Reshaping a minibinder against a subunit of DNA polymerase V

The target was the autoproteolytic subunit of bacterial DNA polymerase V, an error-prone enzyme that copies past DNA damage. Its binding site combined largely hydrophobic strands with loops bearing several charged side chains.

Target sequence: MAIVLPFFINRVPAGFPSPAADYAKEDIDLPKELIKNPLSTFLVRADGESMIGAGINSGAILIVDRSLTAKNGSIVVACISGEFTIKRLVRTLAKWYLQPENKAFPSVLISGKDDALIWGVVTAAVNQFI

The starting minibinder, 94 residues long: LPLLELIKLIPVLAKAMRGVSLEDQQKALDAFFKFNQDFAEGKGDPDELLRAFYRELKKYLSEEKARKIVRAVQEYLKKRYGIDFKFVFDDEDQ

The predicted pose of the binder on its target:
Amino acid sequence: MAIVLPFFINRVPAGFPSPAADYAKEDIDLPKELIKNPLSTFLVRADGESMIGAGINSGAILIVDRSLTAKNGSIVVACISGEFTIKRLVRTLAKWYLQPENKAFPSVLISGKDDALIWGVVTAAVNQFI
Amino acid sequence: LPLLELIKLIPVLAKAMRGVSLEDQQKALDAFFKFNQDFAEGKGDPDELLRAFYRELKKYLSEEKARKIVRAVQEYLKKRYGIDFKFVFDDEDQ
């Protein structure tokens, strides 16, 4: 059963309030909007602070699509030395790195001495504040 | 087989693919996912599905790495589901 929610498509300012206006409204099925390939998509919960620079808070729900090809700049779920983690895939000087979005953490060279494997591409993150 | 149930194999796959290019790793993972889907949907004899998976892996990985991955999958499915595969490798069986 779909959950259809009203979507007020006019943008709401994050800074100072703007005068009220008639907001255009349409209905949205949020899972259908966010999940393009359901058979290849799974959810994981982010843990820790390594990706806060990319706007992913600890506890966020990540939508991960296994069918997508990771590209330069993709945020990915990767397995590094037996542990799953979230990193940004970066191409630098013809080499691929898994880079954190937090200066306190090191980057990992793919095909280096560490066992590093991309499992899927993060397409969306849901930060929960309650 | 749910995708999350096989998550335990991903670290083993990562270890077996040490030194493999990003592109070839991703293609090998695509082959693994297809095998899992076909196996879960009952799309053939498990031994034939595993043989097809091995053939696909060899397109991107060395024979040694492909064998390591296939053995890990065999052991997991035997331990988890009691499946005894009859598939053996051609030259150095183990």

All structures and binding outcomes here came from computer models of the interface, and none was measured.

At the start, the binder's first helix lay against target residues F42, C79, F84, L117 and W119. The following loop reached target S111, K113 and D115, and the second helix ran from a hydrophobic patch around target W96, past L117, to R66. Each new design was made from the best design so far and compared with it.

The first design was I10M+F33H. Binder I10, in the first helix, touched target C79, F84 and W119, while F33, in the second, rested against target R66. The pair was predicted to leave the binder holding the target more tightly. M10 traded C79 for L117, and H33 added a hydrogen bond to R66. A flexible hydrophobic chain may have suited the strands, and a polar ring the arginine, but their contributions could not be separated. Both swaps were carried forward.

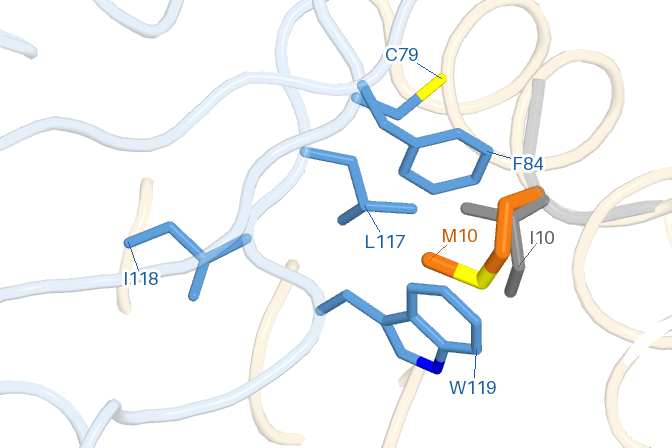
I10M beside target C79, F84, L117 and W119, with the old side chain gray, the new one orange and target residues blue. In every panel, a dashed line is a polar contact in that particular model; the text goes by what most predictions agree on, which may be fewer bonds.

Next came L6Y, at a first-helix leucine that had no consistent contact with the target. The swap was a large predicted loss for binding. The binder could no longer be placed reliably on the target, so contacts offered no explanation, though the bulkier ring may have disturbed packing nearby. L6 stayed.

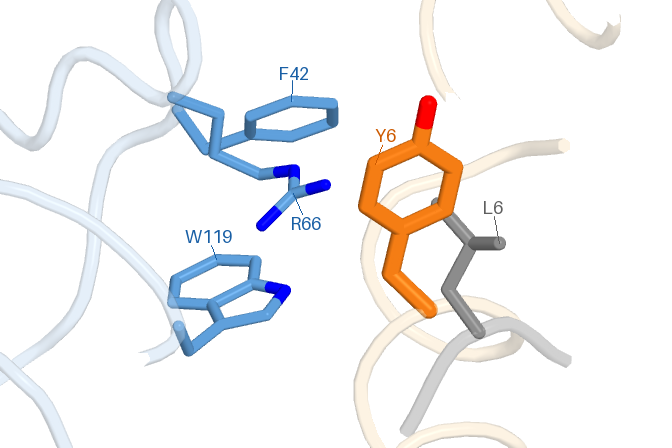
L6Y with target F42, R66 and W119.

I7Y+Q25Y put a tyrosine in each helix. Binder I7 touched target F84 and W119, and Q25 lay against target L117 while hydrogen-bonding to the backbone of A116. When introduced into this binder, the pair severely impaired modelled binding. No dependable bound arrangement emerged. Either ring might have crowded the interface, and both were dropped.

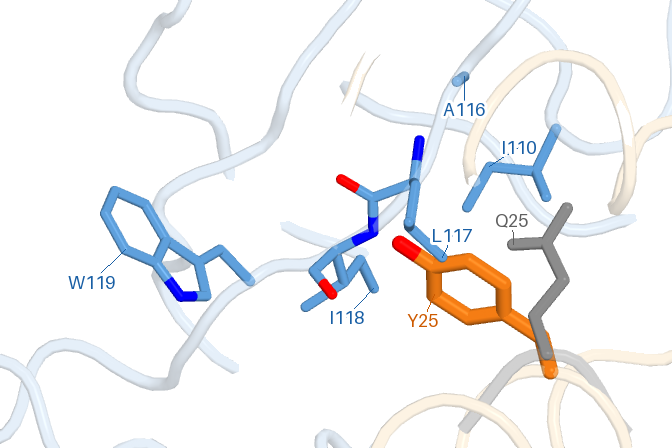
Q25Y laid onto the earlier design's pose, near target A116, L117 and I118.

K15Q removed the charge from a first-helix residue that leaned on target D115. By prediction, it left the binder attached about as tightly as before. Q15 still touched D115, suggesting that this contact did not depend on a positive charge. The best design so far kept K15.

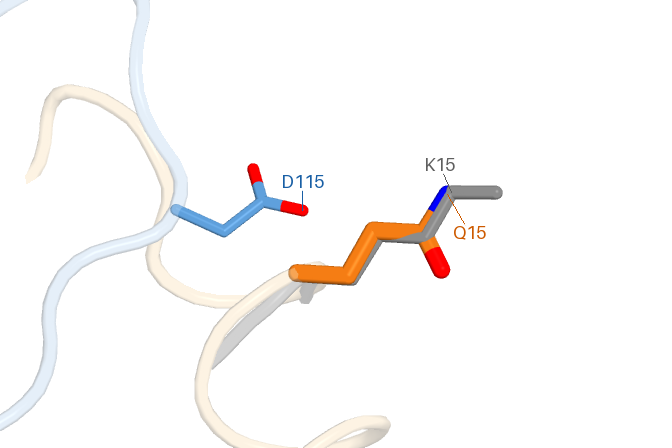
K15Q beside target D115.

I7V+R18I shortened the binder side chain facing target F84 and W119 and replaced the loop arginine that formed a salt bridge with target D115. The combination was a heavy loss for computed binding and was discarded. It gave no trustworthy model of the complex. Isoleucine cannot form a salt bridge, which was one plausible cause, but the valine could also have contributed.

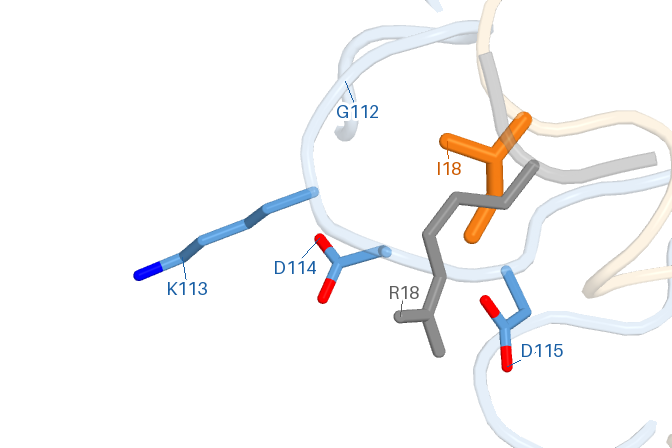
R18I laid onto the earlier design's pose, with target G112, K113, D114 and D115.

H33N changed the binder histidine that both rested on target R66 and hydrogen-bonded to it. In this binder, the swap improved predicted binding. N33 kept the hydrogen bond without the packing. Elsewhere, binder M10 gained target C79, and binder I7 lost target W119. A compact hydrogen-bonding group seemed to serve better than a ring beside this arginine. N33 was carried forward.

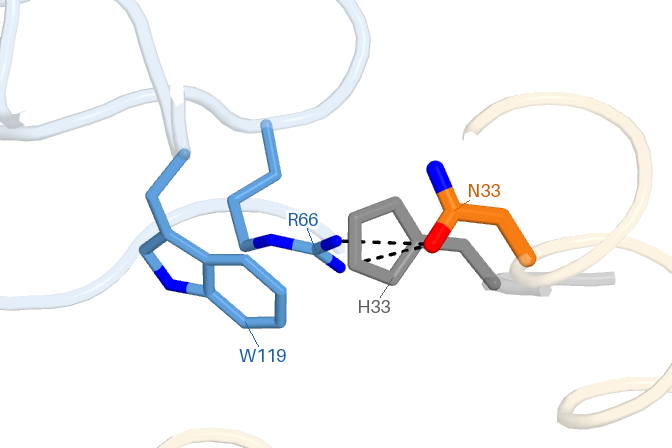
H33N with target R66 and W119.

K15G removed the binder side chain lying against target D115. It was expected to leave the binder gripping the target far less tightly, and the models gave no reliable placement. Since glutamine had been tolerated here, the lost charge was an unlikely explanation. More probably, glycine gave up the packing or loosened the helix, as its flexible backbone often does. K15 remained.

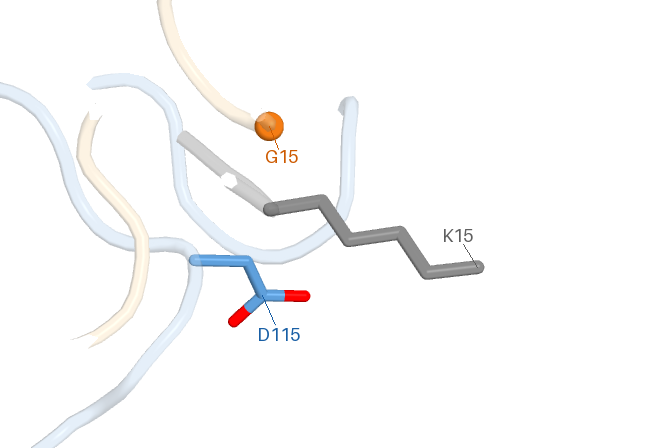
K15G beside target D115.

L29M altered a second-helix leucine in contact with target L117. The swap was a predicted gain for binding. M29 touched the same residue, while binder I7 regained target W119 and binder N33 added a hydrogen bond to the backbone of target R66. Unbranched methionine may have let both helices settle more closely, so that the benefit appeared away from the swap itself. M29 joined the best design so far.

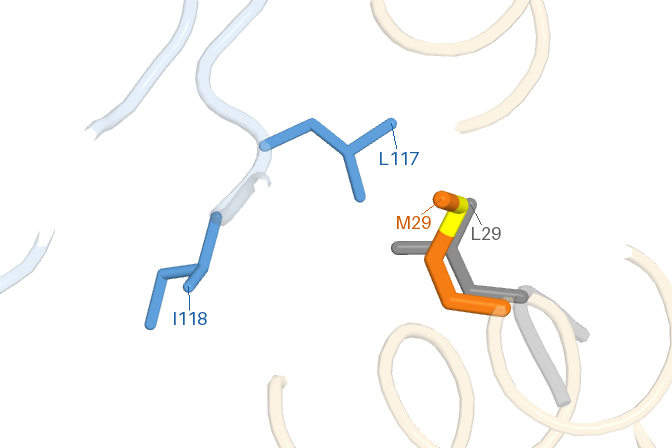
L29M with target L117 and I118.

Q25R replaced the binder glutamine that touched target L117 and hydrogen-bonded to the A116 backbone. Once introduced, it greatly impaired computed binding, leaving the binder's position uncertain. Arginine is longer, charged and unable to accept a hydrogen bond with its side chain, so it probably fitted poorly against this strand. Limited room would also agree with the earlier design containing Y25. Q25 was retained.

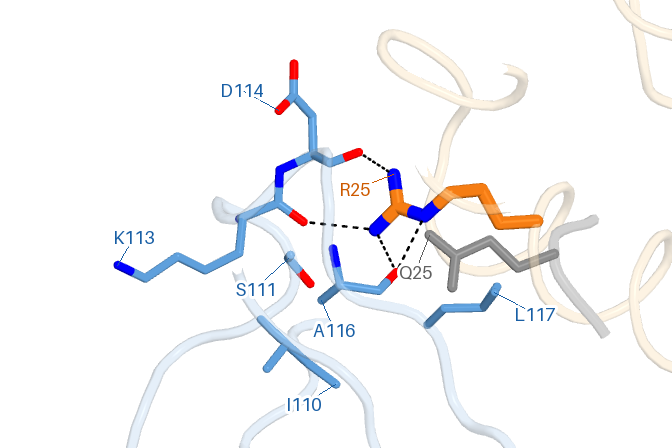
Q25R among target I110, D114, A116 and L117.

In M10I+L22F, binder M10, which touched target C79, F84, L117 and W119, reverted to isoleucine, and L22, set against target L89, W96 and I110, became aromatic. The pair was predicted to leave binding much weaker. F22 added target I118, but I10 lost L117. Binder K15 and M17 also lost their respective contacts with target D115 and L117, and binder Q25 lost its hydrogen bond to A116. The middle of the interface appeared to have loosened, though this design alone could not show which swap was responsible. Neither was kept.

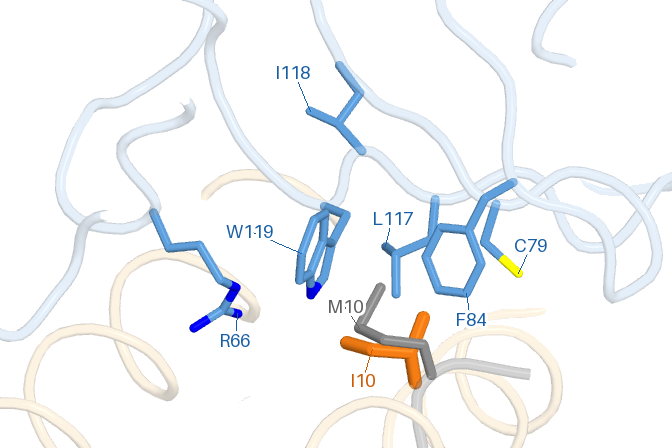
M10I with target C79, F84, L117 and W119.

Q26A trimmed a second-helix glutamine that hydrogen-bonded to the backbone of target A70. This was a major loss for modelled binding, with no convincing complex to inspect. Alanine could neither make that bond nor fill the same space, so the binder may have lost its fit against this target loop. Q26 stayed.

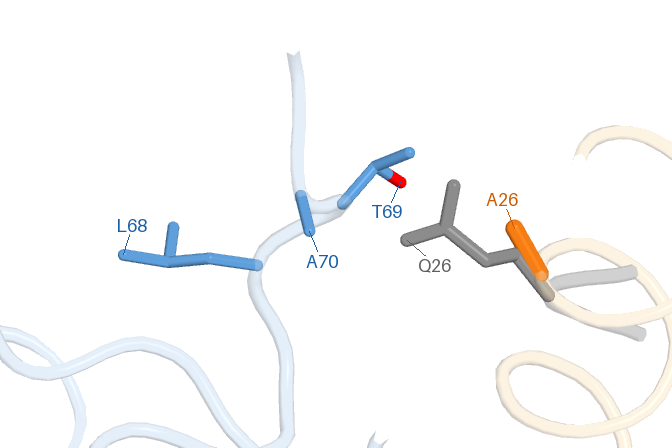
Q26A with target L68, T69 and A70.

L22F+Q37E changed the binder leucine on target L89, W96 and I110, along with a second-helix glutamine that only grazed target L39. Together, the swaps had little effect on predicted binding. F22 added target A70 and I118, and E37 made no lasting contact. Binder L6 reached target W119 and binder R18 bonded to the K113 backbone, but binder Q26 lost its bond to A70. The patch apparently accepted a ring, which pointed toward M10I as the likelier problem in M10I+L22F. This pair was not adopted.

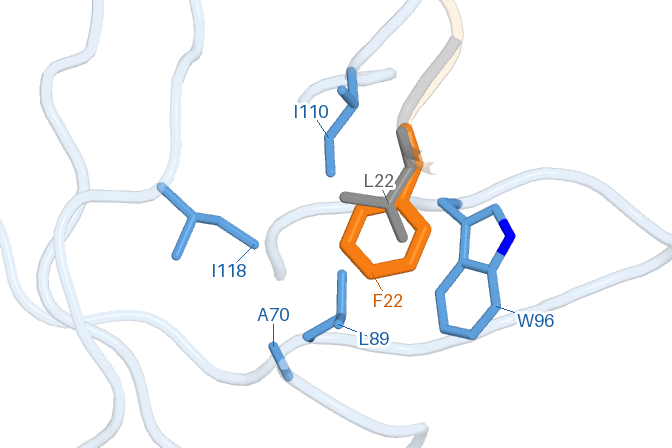
L22F among target A70, L89, W96, I110 and I118.

R18E+G19L altered the binder's loop, where R18 touched target K113 and formed the salt bridge with D115, and G19 brushed target S111 and G112. The computed result was a binder that held the target far less tightly and had no clear placement. Glutamate may have been repelled by D115, or leucine may have strained a turn that suited glycine. Both swaps were set aside.

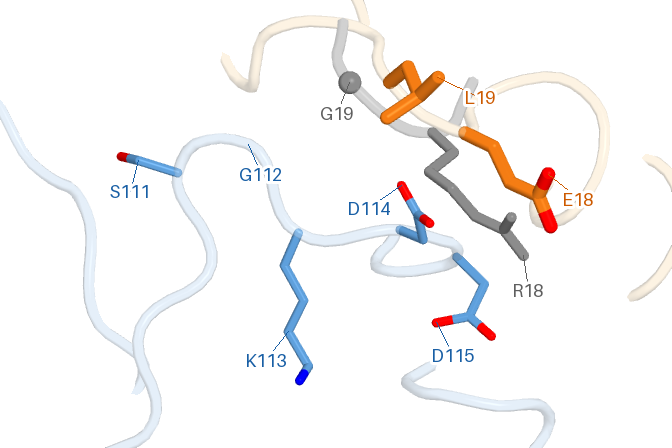
R18E+G19L beside target S111, G112, K113, D114 and D115.

Q26K put lysine in place of the binder glutamine bonded to the target's A70 backbone. It was a large predicted loss for binding. Yet K26 kept that hydrogen bond and also lay against T69 and A70, while binder L3 lost target W119 and binder L6 lost target R66. The local contacts did not explain the result, although the distant losses hinted at a shifted binder. Taken with Q26A, this suggested that glutamine's particular fit mattered beyond the bond alone, and Q26 was kept.

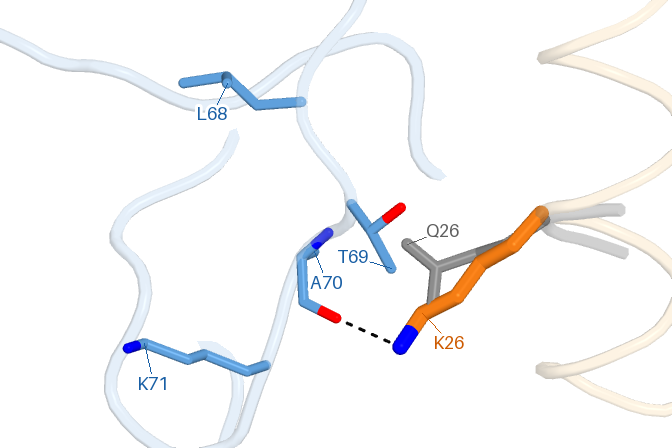
Q26K with target L68, T69, A70 and K71.

A14R enlarged a first-helix alanine nestled against target D115 and L117. When placed in this binder, it sharply impaired predicted binding. No credible bound structure resulted. Arginine might in principle have paired with D115, but there was probably too little room where the helix approached the target. A14 remained.

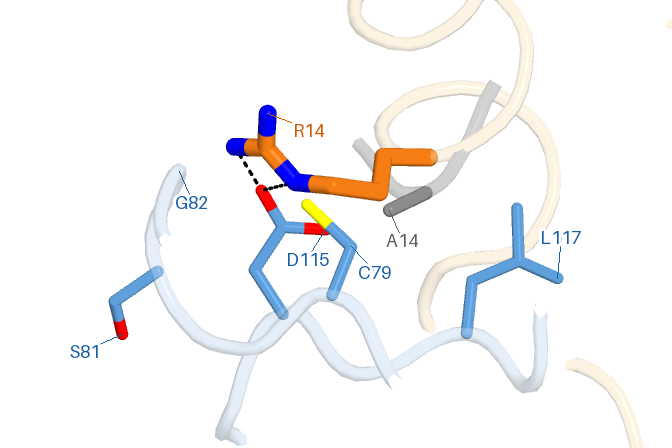
A14R among target C79, G82, D115 and L117.

A14I gave the same binder position, facing target D115 and L117, a branched hydrophobic side chain. It was predicted to leave the binder bound much more weakly, again without a dependable placement. With a charged and a hydrophobic replacement faring alike, size was the likeliest cause. The alanine was kept.

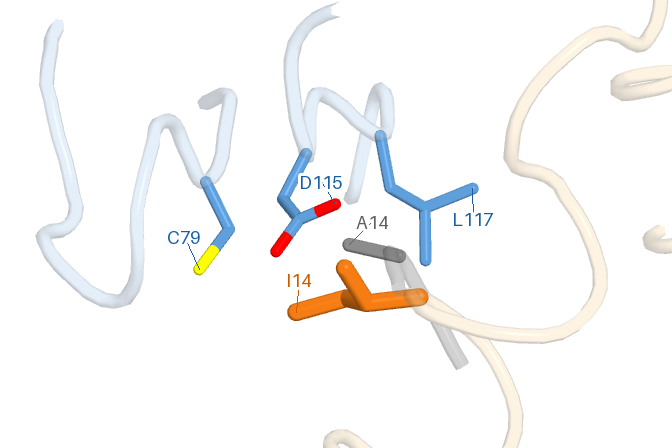
A14I with target C79, D115 and L117.

V20M changed a binder loop residue that made only glancing contact with target I110 and S111. The swap was roughly binding-neutral in the models. M20 found no regular partner. Binder G19 gained a backbone hydrogen bond with target G112, binder L6 moved from target R66 to W119, and binder L22 exchanged target I110 for I118. These shifts seemed to cancel out, and V20 stayed.

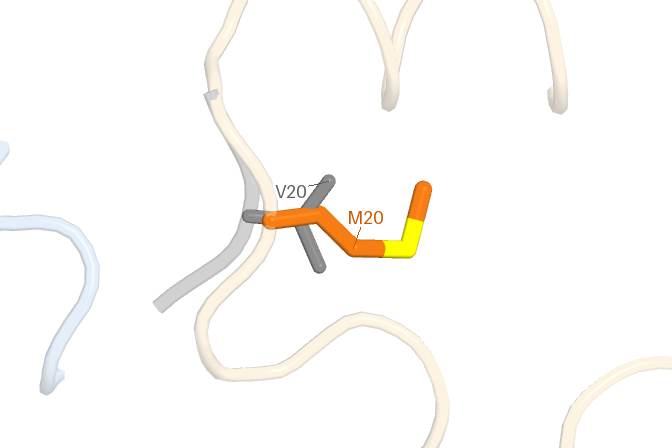
V20M, with no target residue close enough to be drawn.

I7Q+N36D replaced binder I7, which touched target F84 and W119, and N36, a second-helix residue just within reach of target R66. Introduced together, the swaps improved predicted binding. D36 formed a salt bridge with R66, while Q7 kept F84 and let go of W119. Binder R18 gained a hydrogen bond to the target's K113 backbone, and binder L6 lost R66. The new charge pair was a plausible contributor, but neither swap was tested alone. Both were carried forward.

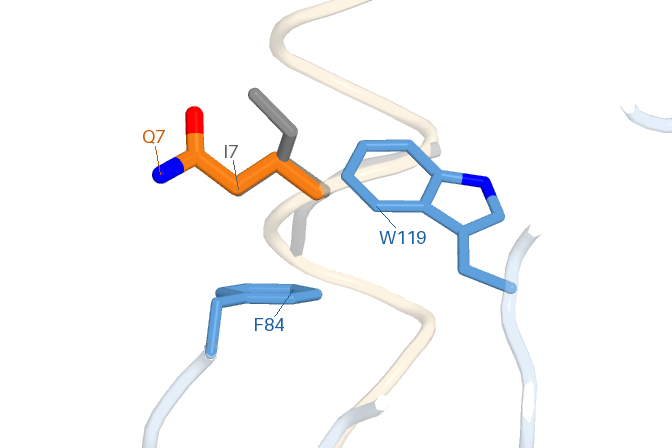
I7Q with target F84 and W119.

Q37E, now on its own, added a negative charge to the binder where glutamine skimmed target L39. It was expected to leave binding about as tight as before. E37 made the same marginal contact, suggesting that this position lay too near the edge for the charge to matter. Q37 was retained.

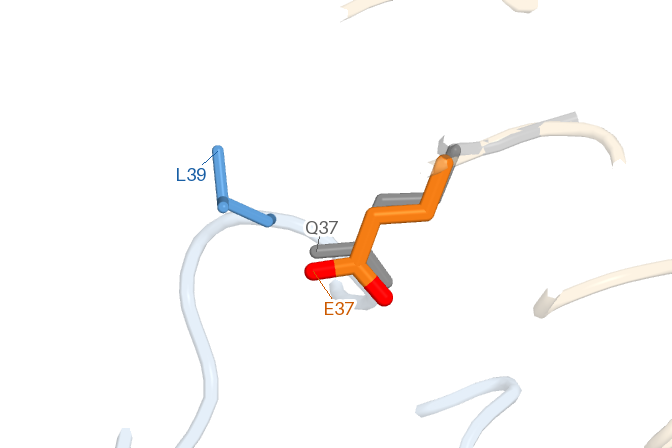
Q37E beside target L39.

The best design overall carried I7Q+M10's parent swap I10M+L29M+F33N+N36D. It was predicted to bind far better than the starting design, and its interface was modelled with confidence.

Its sequence: LPLLELQKLMPVLAKAMRGVSLEDQQKAMDAFNKFDQDFAEGKGDPDELLRAFYRELKKYLSEEKARKIVRAVQEYLKKRYGIDFKFVFDDEDQ

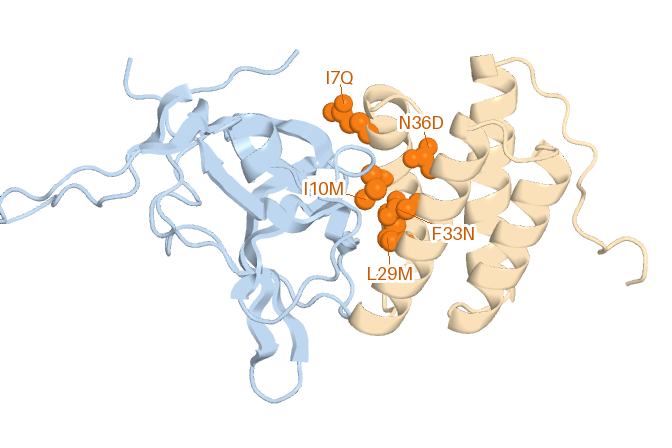
The whole final complex, with the target pale blue, the binder pale orange and the side chains that differ from the start as orange spheres.

For this target, the predictions favored a hydrophobic center built around target L117, covered by binder M10, A14, M17 and M29. Flexible methionine suited position 29 and probably position 10, where it also reached target C79, F84 and W119, whereas position 14 called for a very small side chain. On either side, binder L3 covered target F42 and W119, and binder L22 met target L89, W96 and I110, where phenylalanine also seemed acceptable.

Around that center, the predictions favored closely matched polar groups: binder R18 opposite target D115, glutamines at 25 and 26 bonding to the target backbone at A116 and A70, and a small amide at 33 with an acid at 36 facing target R66. Binder position 15 accepted lysine or glutamine, and the swaps at 20 and 37 made little difference. The changes to avoid, by these models, were larger residues at 14 or 25, tyrosine at 6, glycine at 15, alanine or lysine at 26, and combinations that removed the arginine at 18.